# A nanobody against zebrafish NUDT18, swap by swap

The starting design was a 125-residue nanobody set against the zebrafish 8-oxo-dGDP phosphatase NUDT18. All structures and outcomes described here were computed, and none came from an assay.

Target sequence: MDSQSSILEENLEKILRGEGLEFDSVAEQVDPVTLRKNVCYIVGAVIFNSKEEVLMVQEAKRECYGRWYLPAGRMEECESILEALQREVREEAGIDCQPITLLLVQEQGPRWVRFIFLAEETGGSLKTTAEADDESLQAHWWDRKSPLPLRAHDILSLIDAGLKYRRNPWFPVTQPVDFPCHVVCQRLFLTFISSRADADDRLWLLMSNNNTSHHPRLPIVVSFRTYISKAVSKLIEDCMPSSYISVHIRGILGVQHNGRIPGKTDGICFNTLVLLENTEEGAEIGSPPSLETDCYRWQEVTNQGLKAKIIERIKDGSVLPFQSL

Starting nanobody: QVQLQESGGGLVQAGGSLRLSCTTSGIKFSYESMSWFRQAPGEEREFVGAISGTGRRTDYADSVEGRFTISRDNAKNTFYLQMNSLKTEDTAVYYCARDIWTTSYGLTEEQFDYWGQGTQVTVSS

Co-folded model of the target and the binder:
């Protein structure tokens, strides 16, 4: 095994575990994004107590005054995603929390992203009406049955996602990791699997032919003005005959962000798991799609342990879901 | 041509059971999540449940949880819906679909690349 193959395998293992990698160069010139100028990140928390009641806050904003919602709010400059979550829960509900996992990433184009977490109470005390301020009027544990005037009903599915995760968790848990990124983008864990009747499946990964590194690297696509799925589809259209290629986005393996330098590190990198299917009638499924560019190449995963982990992850669907609004 | 085909529908009395099957022709589905949907006359199509490619992860609509069970046999390219304790409100055309995303959130037509033609289930009182 040469040193380049060992390094690649180590990097793939890190991504599968939800760890990050240093951000690679992008294929195109894109200006950095800036929090609160051209991107908006929202954090929201689903927190249950021992009775399975959910933490709710009563809104103080004029538009929704007195209505109830999950603890949620905009990220501020120089914060990590986890710091923003903990700050919002403390400010709105009076509760200290420890994040368990991301439950869902929601997007409305690349300019608006909401991170929904399952978290657990670790301290503090519920905000009372005597402590009402511009952030919230008070906080309560809601039994999910009693009438409660909600700000919006979208949170019902988010609460349900938290309950479903507790019954059927995915592993490893998915939390944002501290790596700088200057754009909103995706690192693609882009796979093709060949299946033969009486043989083991073969697994291929799309790799970048970037000349700035001695190591094979995963492709990066920038999500400028497009949803996650459309950015992936554009890469496919650009590099292979796409009329017979079905793109299956399985989910998110990891989220990278640190936010430490406004206007320079306000971006997010999603590590996205993708499966390609060749649907051409009569085609042998033993080879990945032909590439119409030299910017990429197919790399077979020959390490049997790593191959098994990746295939199992694809088949089991144990990944962070996303939703385009 | 790729087809998903449901079978096993019919008339059954309330409290009874039926088992629906979904088979494929022209493509394998062993790596994908598979879902059941249903549609009553004049209503929108409703999610019933889903199962992962391994069969180890399942999800059910609240209205059927505890009564319906989804399973799959990847060697036979077959996907099942066992319906127990049927109620008159379960009357609908039942469809199977292949889900190319791993989540039921944001259900759109683009998320499902193949649909069956449906099988009628009628539950009489």
């Amino acid at each position: 095994m040469d040193s380049q193959s060992s390094i690649l395998e180590e990097n793939l293992e890190k991504i599968l575990r939800g760890e990050g990698l240093e951000f690679d160069s992008v294929a195109e010139q894109v200006d950095p994004v800036t929090l609160r100028k051209n991107v908006c990140y929202i954090v929201g928390a689903v927190i249950f107590n021992s009775k399975e009641e959910v933490l709710m806050v009563q809104e103080a904003k004029r538009e929704c005054y007195g209505r109830w919602y999950l603890p949620a709010g905009r990220m501020e400059e120089c914060e990590s995603i986890l710091e923003a979550l903990q700050r919002e829960v403390r400010e709105e509900a009076g509760i200290d929390c420890q994040p368990i996992t991301l439950l869902l990433v929601q997007e409305q184009g690349p300019r608006w992203v909401r991170f929904i977490f399952l978290a657990e109470e670790t301290g503090g005390s519920l905000k009372t009406t005597a402590e009402a301020d511009d952030e919230s009027l008070q906080a309560h544990w809601w039994d999910r049955k009693s009438p409660l005037p909600l700000r919006a009903h979208d949170i019902l599915s988010l609460i349900d996602a938290g309950l479903k995760y507790r019954r059927n968790p995915w592993f490893p848990v998915t939390q944002p990791v501290d790596f700088p990124c200057h754009v909103v983008c995706q690192r693609l864990f882009l796979t093709f699997i060949s299946s033969r009747a009486d043989a083991d499946d073969r697994l291929w990964l799309l790799m970048s032919n970037n000349n700035t590194s001695h190591h094979p690297r995963l492709p990066i696509v920038v999500s400028f003005r497009t949803y996650i799925s459309k950015a992936v589809s554009k890469l496919i259209e650009d590099c292979m005959p796409s009329s017979y290629i079905s793109v299956h986005i399985r989910g998110i393996l990891g989220v990278q962000h640190n936010g430490r330098i406004p206007g320079k590190t306000d971006g997010i990198c999603f590590n996205t798991l993708v499966l390609l299917e060749n649907t051409e009638e009569g085609a042998e499924i033993g080879s990945p799609p032909s590439l119409e560019t030299d910017c990429y190449r197919w790399q077979e995963v020959t390490n049997q342990g790593l191959k098994a982990k990746i295939i199992e992850r694809i088949k089991d669907g144990s990944v962070l879901p996303f939703q385009s609004l | 041509q790729v087809q998903l085909q449901e079978s096993g529908g019919g008339l059954v009395q309330a409290g009874g059971s039926l088992r629906l099957s979904c088979t494929t022709s022209g493509i394998k589905f062993s790596y994908e999540s598979m879902s059941w949907f249903r549609q009553a006359p004049g209503e929108e199509r409703e999610f019933v449940g889903a199962i992962s490619g391994t069969g180890r992860r399942t999800d059910y609509a609240d209205s059927v949880e505890g009564r319906f069970t989804i399973s799959r046999d990847n060697a036979k390219n077959t996907f099942y819906l066992q319906m127990n304790s049927l109620k008159t409100e379960d009357t609908a055309v039942y469809y199977c679909a292949r889900d190319i995303w791993t989540t039921s959130y944001g259900l759109t037509e683009e998320q499902f690349d193949y649909w069956g033609q449906g099988t009628q289930v009628t539950v009489s009182s």

Numbering runs sequentially along each chain, not by an antibody scheme. In the binder's first loop, CDR1, Tyr31 lay against target Ile193, Asp201 and Lys315. CDR2 met the helix bearing target Glu312, Lys315 and Asp316, while CDR3 reached target His248, Arg250 and Pro321. Each step was made on, and compared with, the best design so far, called the template.

## Step 1: arginine 56 to histidine

Binder Arg56, in CDR2, formed salt bridges with target Glu312 and Asp316. The swap to histidine ranked about level with the template and was set aside. Histidine only grazed those acids, which suggested that the bridges were dispensable or offset by new hydrogen bonds elsewhere.

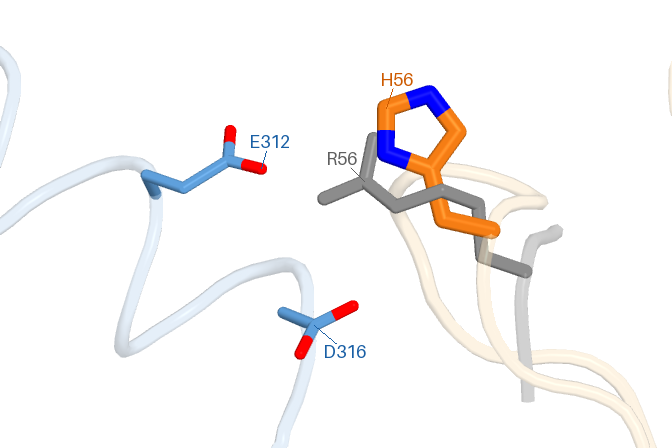
Arginine 56 to histidine beside target Glu312 and Asp316, with the old side chain gray, the new one orange and target residues blue. These views use one predicted model apiece and draw its polar contacts as dashes; the description keeps to bonds found in a majority of the models.

## Step 2: tyrosine 31 to phenylalanine, threonine 103 to methionine

Binder Tyr31 hydrogen-bonded to target Asp201, and Thr103 in CDR3 rested on target Pro321. The calculation had no clear preference, so the template stayed. Phe31 kept target Ile193 and Lys315 but lacked the hydroxyl for Asp201, and Met103 found no lasting partner. The binder shifted, and new contacts between its Lys28 and target Ser195 may have compensated.

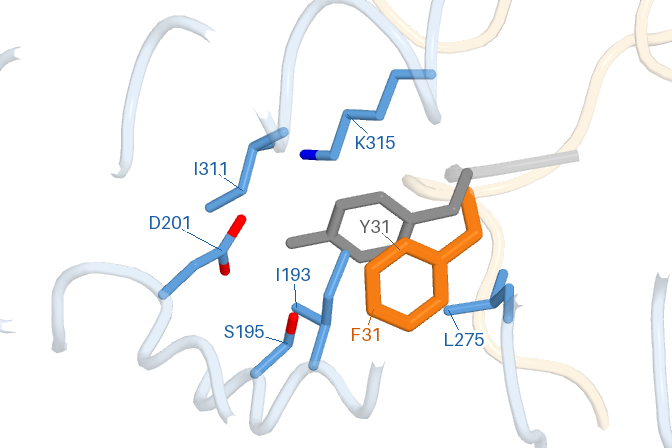
Tyrosine 31 to phenylalanine among target Ile193, Asp201 and Lys315.

## Step 3: serine 33 to glutamine

Binder Ser33, in CDR1, only brushed target Arg250. Glutamine left the ranking much the same and was not kept. The longer amide engaged Arg250 just as lightly, apparently adding little.

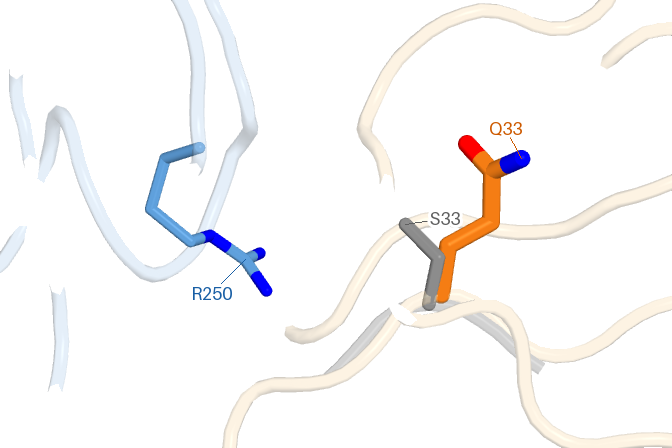
Serine 33 to glutamine near target Arg250.

## Step 4: threonine 54 to serine, glutamine 111 to tyrosine

Binder Thr54 lay against target Lys315 and Asp316, hydrogen-bonding to both, while Gln111 in CDR3 had no consistent contact. The pair of swaps ranked higher and became the template.

Ser54 preserved the hydrogen bonds but no longer packed against Asp316. Tyr111 leaned on target Gln323 and hydrogen-bonded to it. That added contact was a plausible source of the gain, though neither swap was tested alone.

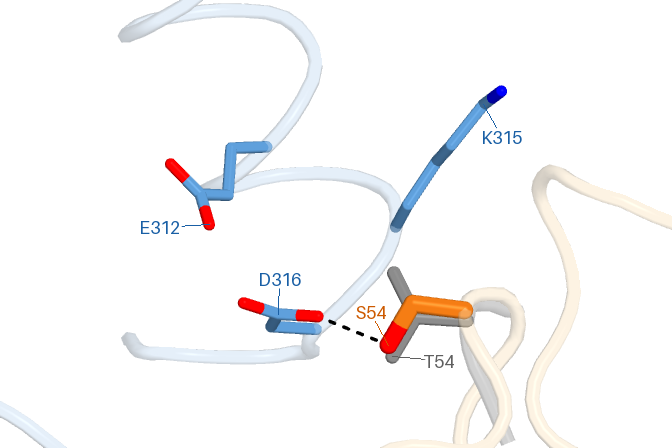
Threonine 54 to serine beside target Glu312, Lys315 and Asp316.

## Step 5: aspartate 59 to glutamate

Binder Asp59, in CDR2, sat against target Lys164 in a salt bridge. Glutamate was strongly disfavored by the calculation and was dropped.

Glu59 kept that bridge and also reached target Arg167, but the binder moved, and its Tyr31 lost target Ile311 and Ile314. The extra methylene may have satisfied nearby charges at the expense of nonpolar packing in another loop.

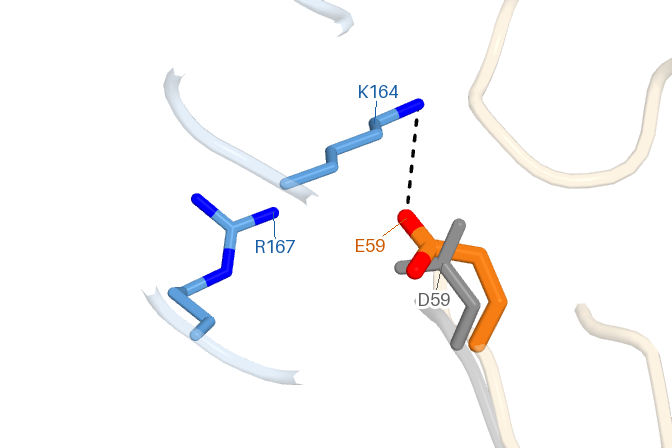
Aspartate 59 to glutamate with target Lys164 and Arg167.

## Step 6: arginine 56 to proline

Binder Arg56, the partner of target Glu312 and Asp316, was next swapped for proline. This variant ranked far lower, and the template stood. The model could not place the binder reliably, leaving no contacts to interpret. Since histidine had been tolerated, proline's constrained backbone and missing amide hydrogen were likelier causes than the lost charge.

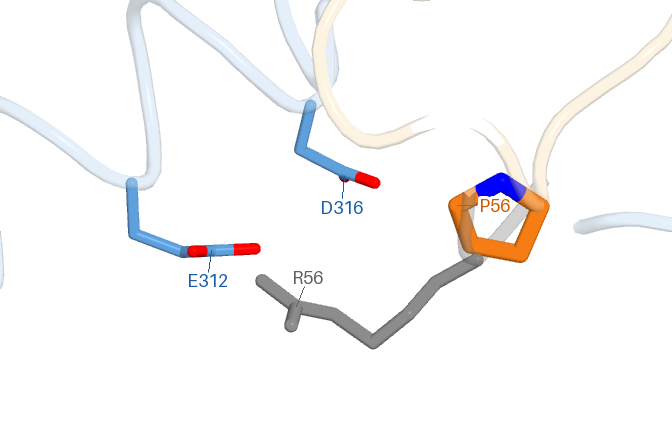
Arginine 56 to proline with target Glu312 and Asp316.

## Step 7: threonine 102 to glycine, threonine 103 to tyrosine

Binder Thr102 touched target Arg250 and Gly317 and hydrogen-bonded to the Arg250 backbone. Its neighbor Thr103 by now only skimmed target Pro321. The double swap was slightly favored by the calculation and was carried forward.

Both new residues lightly touched Gly317, and Tyr103 also brushed target Trp170. Such faint contacts did not explain the small gain, although glycine's flexibility may have helped the loop settle.

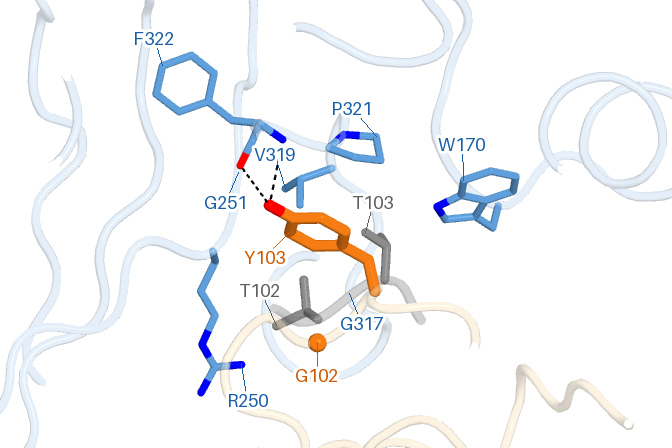
Threonine 102 to glycine and threonine 103 to tyrosine near target Trp170, Arg250, Gly317 and Pro321.

## Step 8: isoleucine 27 to tyrosine

Binder Ile27, in CDR1, made no persistent contact with the target. With tyrosine there, the design was much less likely to bind, by the model, and was discarded. Tyr27 scarcely reached target Glu277, yet the binder shifted and its Tyr31 lost packing against target Asp201 and Ile311. The cost therefore appeared to be indirect.

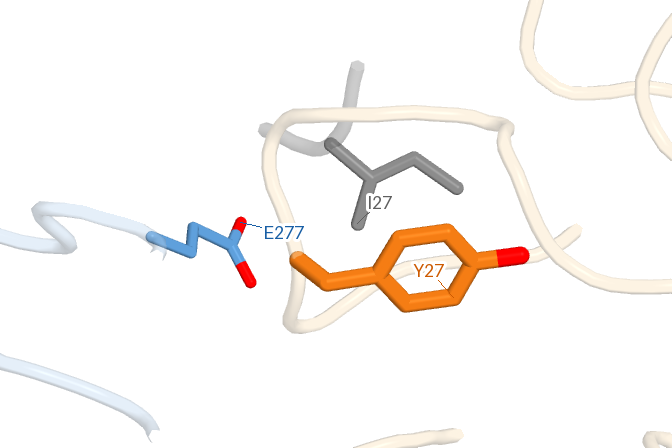
Isoleucine 27 to tyrosine near target Glu277.

## Step 9: isoleucine 27 to phenylalanine

The same unengaged binder Ile27 was swapped for phenylalanine. The result ranked higher and became the template.

Phe27 also just grazed target Glu277, so direct contacts did not account for the gain. The ring may have supported the loop's shape in a space that could not accommodate tyrosine's hydroxyl, the only difference between the two side chains.

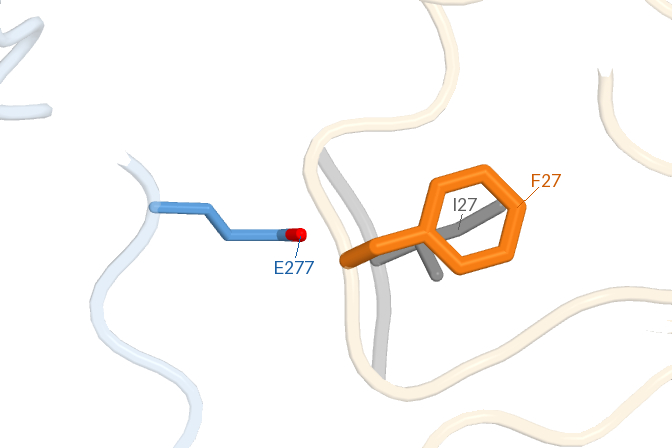
Isoleucine 27 to phenylalanine near target Glu277.

## Step 10: tyrosine 31 to histidine

Binder Tyr31 nestled among target Ile193, Ile311, Ile314 and Lys315 and hydrogen-bonded to Asp201. The calculation heavily disfavored histidine, so tyrosine remained.

In a shifted pose, His31 bonded to target Glu277 but lost Asp201, Ile311 and Ile314, and binder Arg98 lost its salt bridge to Glu277. Given the tolerance of phenylalanine in step 2, this patch probably needed a large, hydrophobic ring more than a hydroxyl.

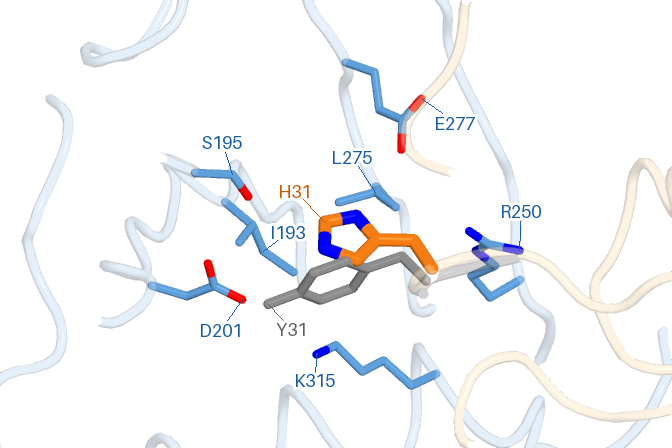
Tyrosine 31 to histidine among target Ile193, Asp201, Glu277 and Lys315.

## Step 11: glutamate 32 to tyrosine

Binder Glu32, in CDR1, formed a salt bridge with target Arg250 but lay near the like charge of target Glu277. Tyrosine made the design more likely to bind, by the model, and entered the template.

Tyr32 hydrogen-bonded to target His248 and packed against it and Leu275. Added packing and relief from repulsion seemed to outweigh the lost bridge.

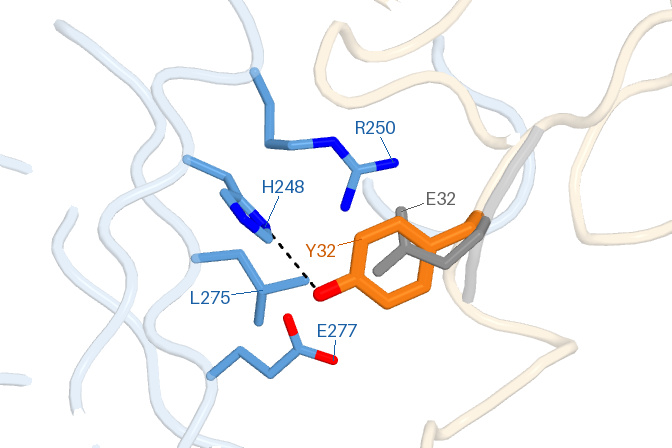
Glutamate 32 to tyrosine among target His248, Arg250, Leu275 and Glu277.

## Step 12: lysine 28 to histidine

Binder Lys28, in CDR1, lay along target Ile193 and Ser194, hydrogen-bonded to Ser195 and paired with Glu284. Histidine ranked about equally and was not adopted. It rested on Ile193 and Ser195 without the polar bonds, hinting that packing was enough here.

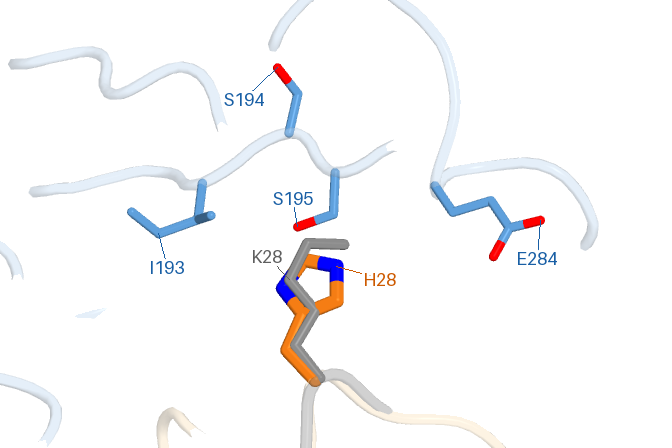
Lysine 28 to histidine beside target Ile193, Ser194, Ser195 and Glu284.

## Step 13: serine 33 to glutamine

Binder Ser33, still in marginal contact with target Arg250, was again swapped for glutamine. The variant ranked lower, and serine stayed.

Gln33 had no stable partner, binder Arg57 rearranged its hydrogen bonds, and binder Lys28 lost its bridge to target Glu284. The swap had been neutral in step 3, so the intervening changes may have left less room for it.

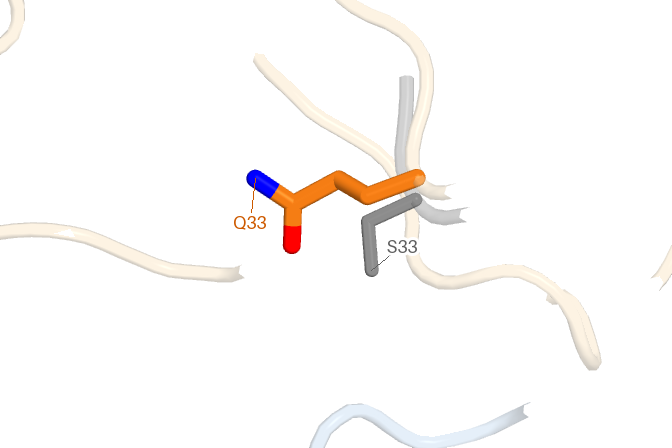
Serine 33 to glutamine, with no target residue close enough to draw.

## Step 14: serine 30 to glutamine, serine 54 to asparagine

Binder Ser30, in CDR1, brushed target Lys315, while binder Ser54 bonded to target Asp316 and the Lys315 backbone. The pair was neither favored nor disfavored, and the template was retained.

Gln30 gained a hydrogen bond to target Asp201, as did Asn54 to target Glu312. Losses elsewhere, including the bridge from binder Arg56 to Asp316, may have cancelled the benefit.

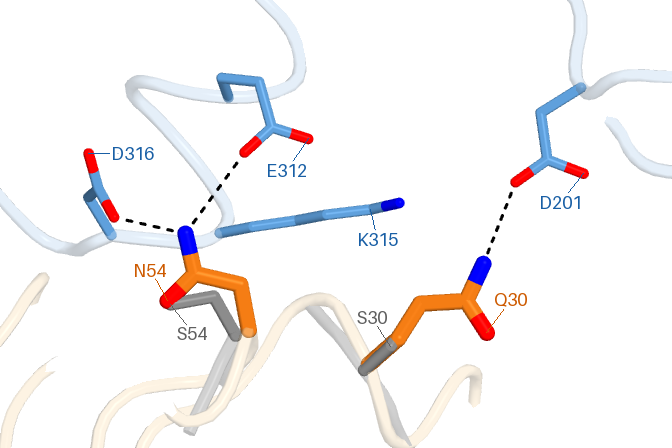
Serine 30 to glutamine and serine 54 to asparagine with target Asp201, Glu312, Lys315 and Asp316.

## The final design

The best of the series was the template from step 11: QVQLQESGGGLVQAGGSLRLSCTTSGFKFSYYSMSWFRQAPGEEREFVGAISGSGRRTDYADSVEGRFTISRDNAKNTFYLQMNSLKTEDTAVYYCARDIWGYSYGLTEEYFDYWGQGTQVTVSS

It differed from the start by Phe27, Tyr32, Ser54, Gly102, Tyr103 and Tyr111. It ranked far higher than the starting design, and its interface was predicted with confidence.

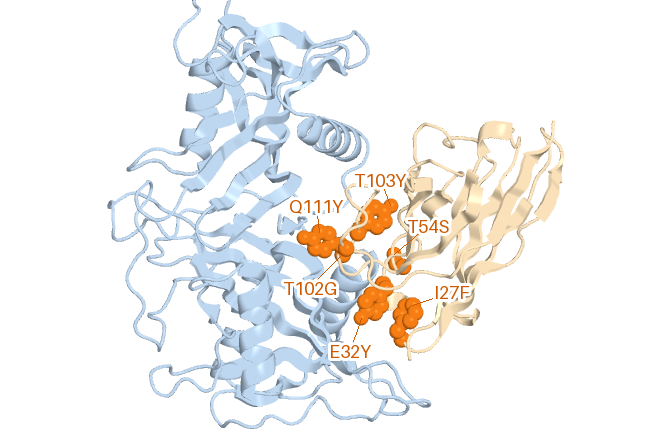
The final complex, with the target pale blue, the binder pale orange and side chains that differ from the start as orange spheres.

## What the predictions favored

In CDR1, the predictions favored aromatic side chains: a large ring at 31 against target Ile193, Ile311 and Ile314, tyrosine at 32 against target His248 and Leu275, and phenylalanine at 27 on the fringe. In CDR2, they favored the short aspartate at 59 beside target Lys164. Binder Gly53 and a small polar residue at 54 held the backbone of target Lys315.

In the final CDR3, the backbone of residues 100 to 102 bonded to target Arg250. Around it, binder Trp101 and Tyr111 covered the target's C-terminal stretch, binder Tyr103 and Tyr105 met target Trp170, and binder Leu107 lay on target Leu104.

The binder residues to avoid, by the model, were tyrosine at 27, histidine at 31, proline at 56, glutamate at 59 and, in the final template, glutamine at 33. Extra polar bonds did not reliably raise a design's rank, and the predictions generally favored adding aromatic packing while leaving the binder's pose undisturbed.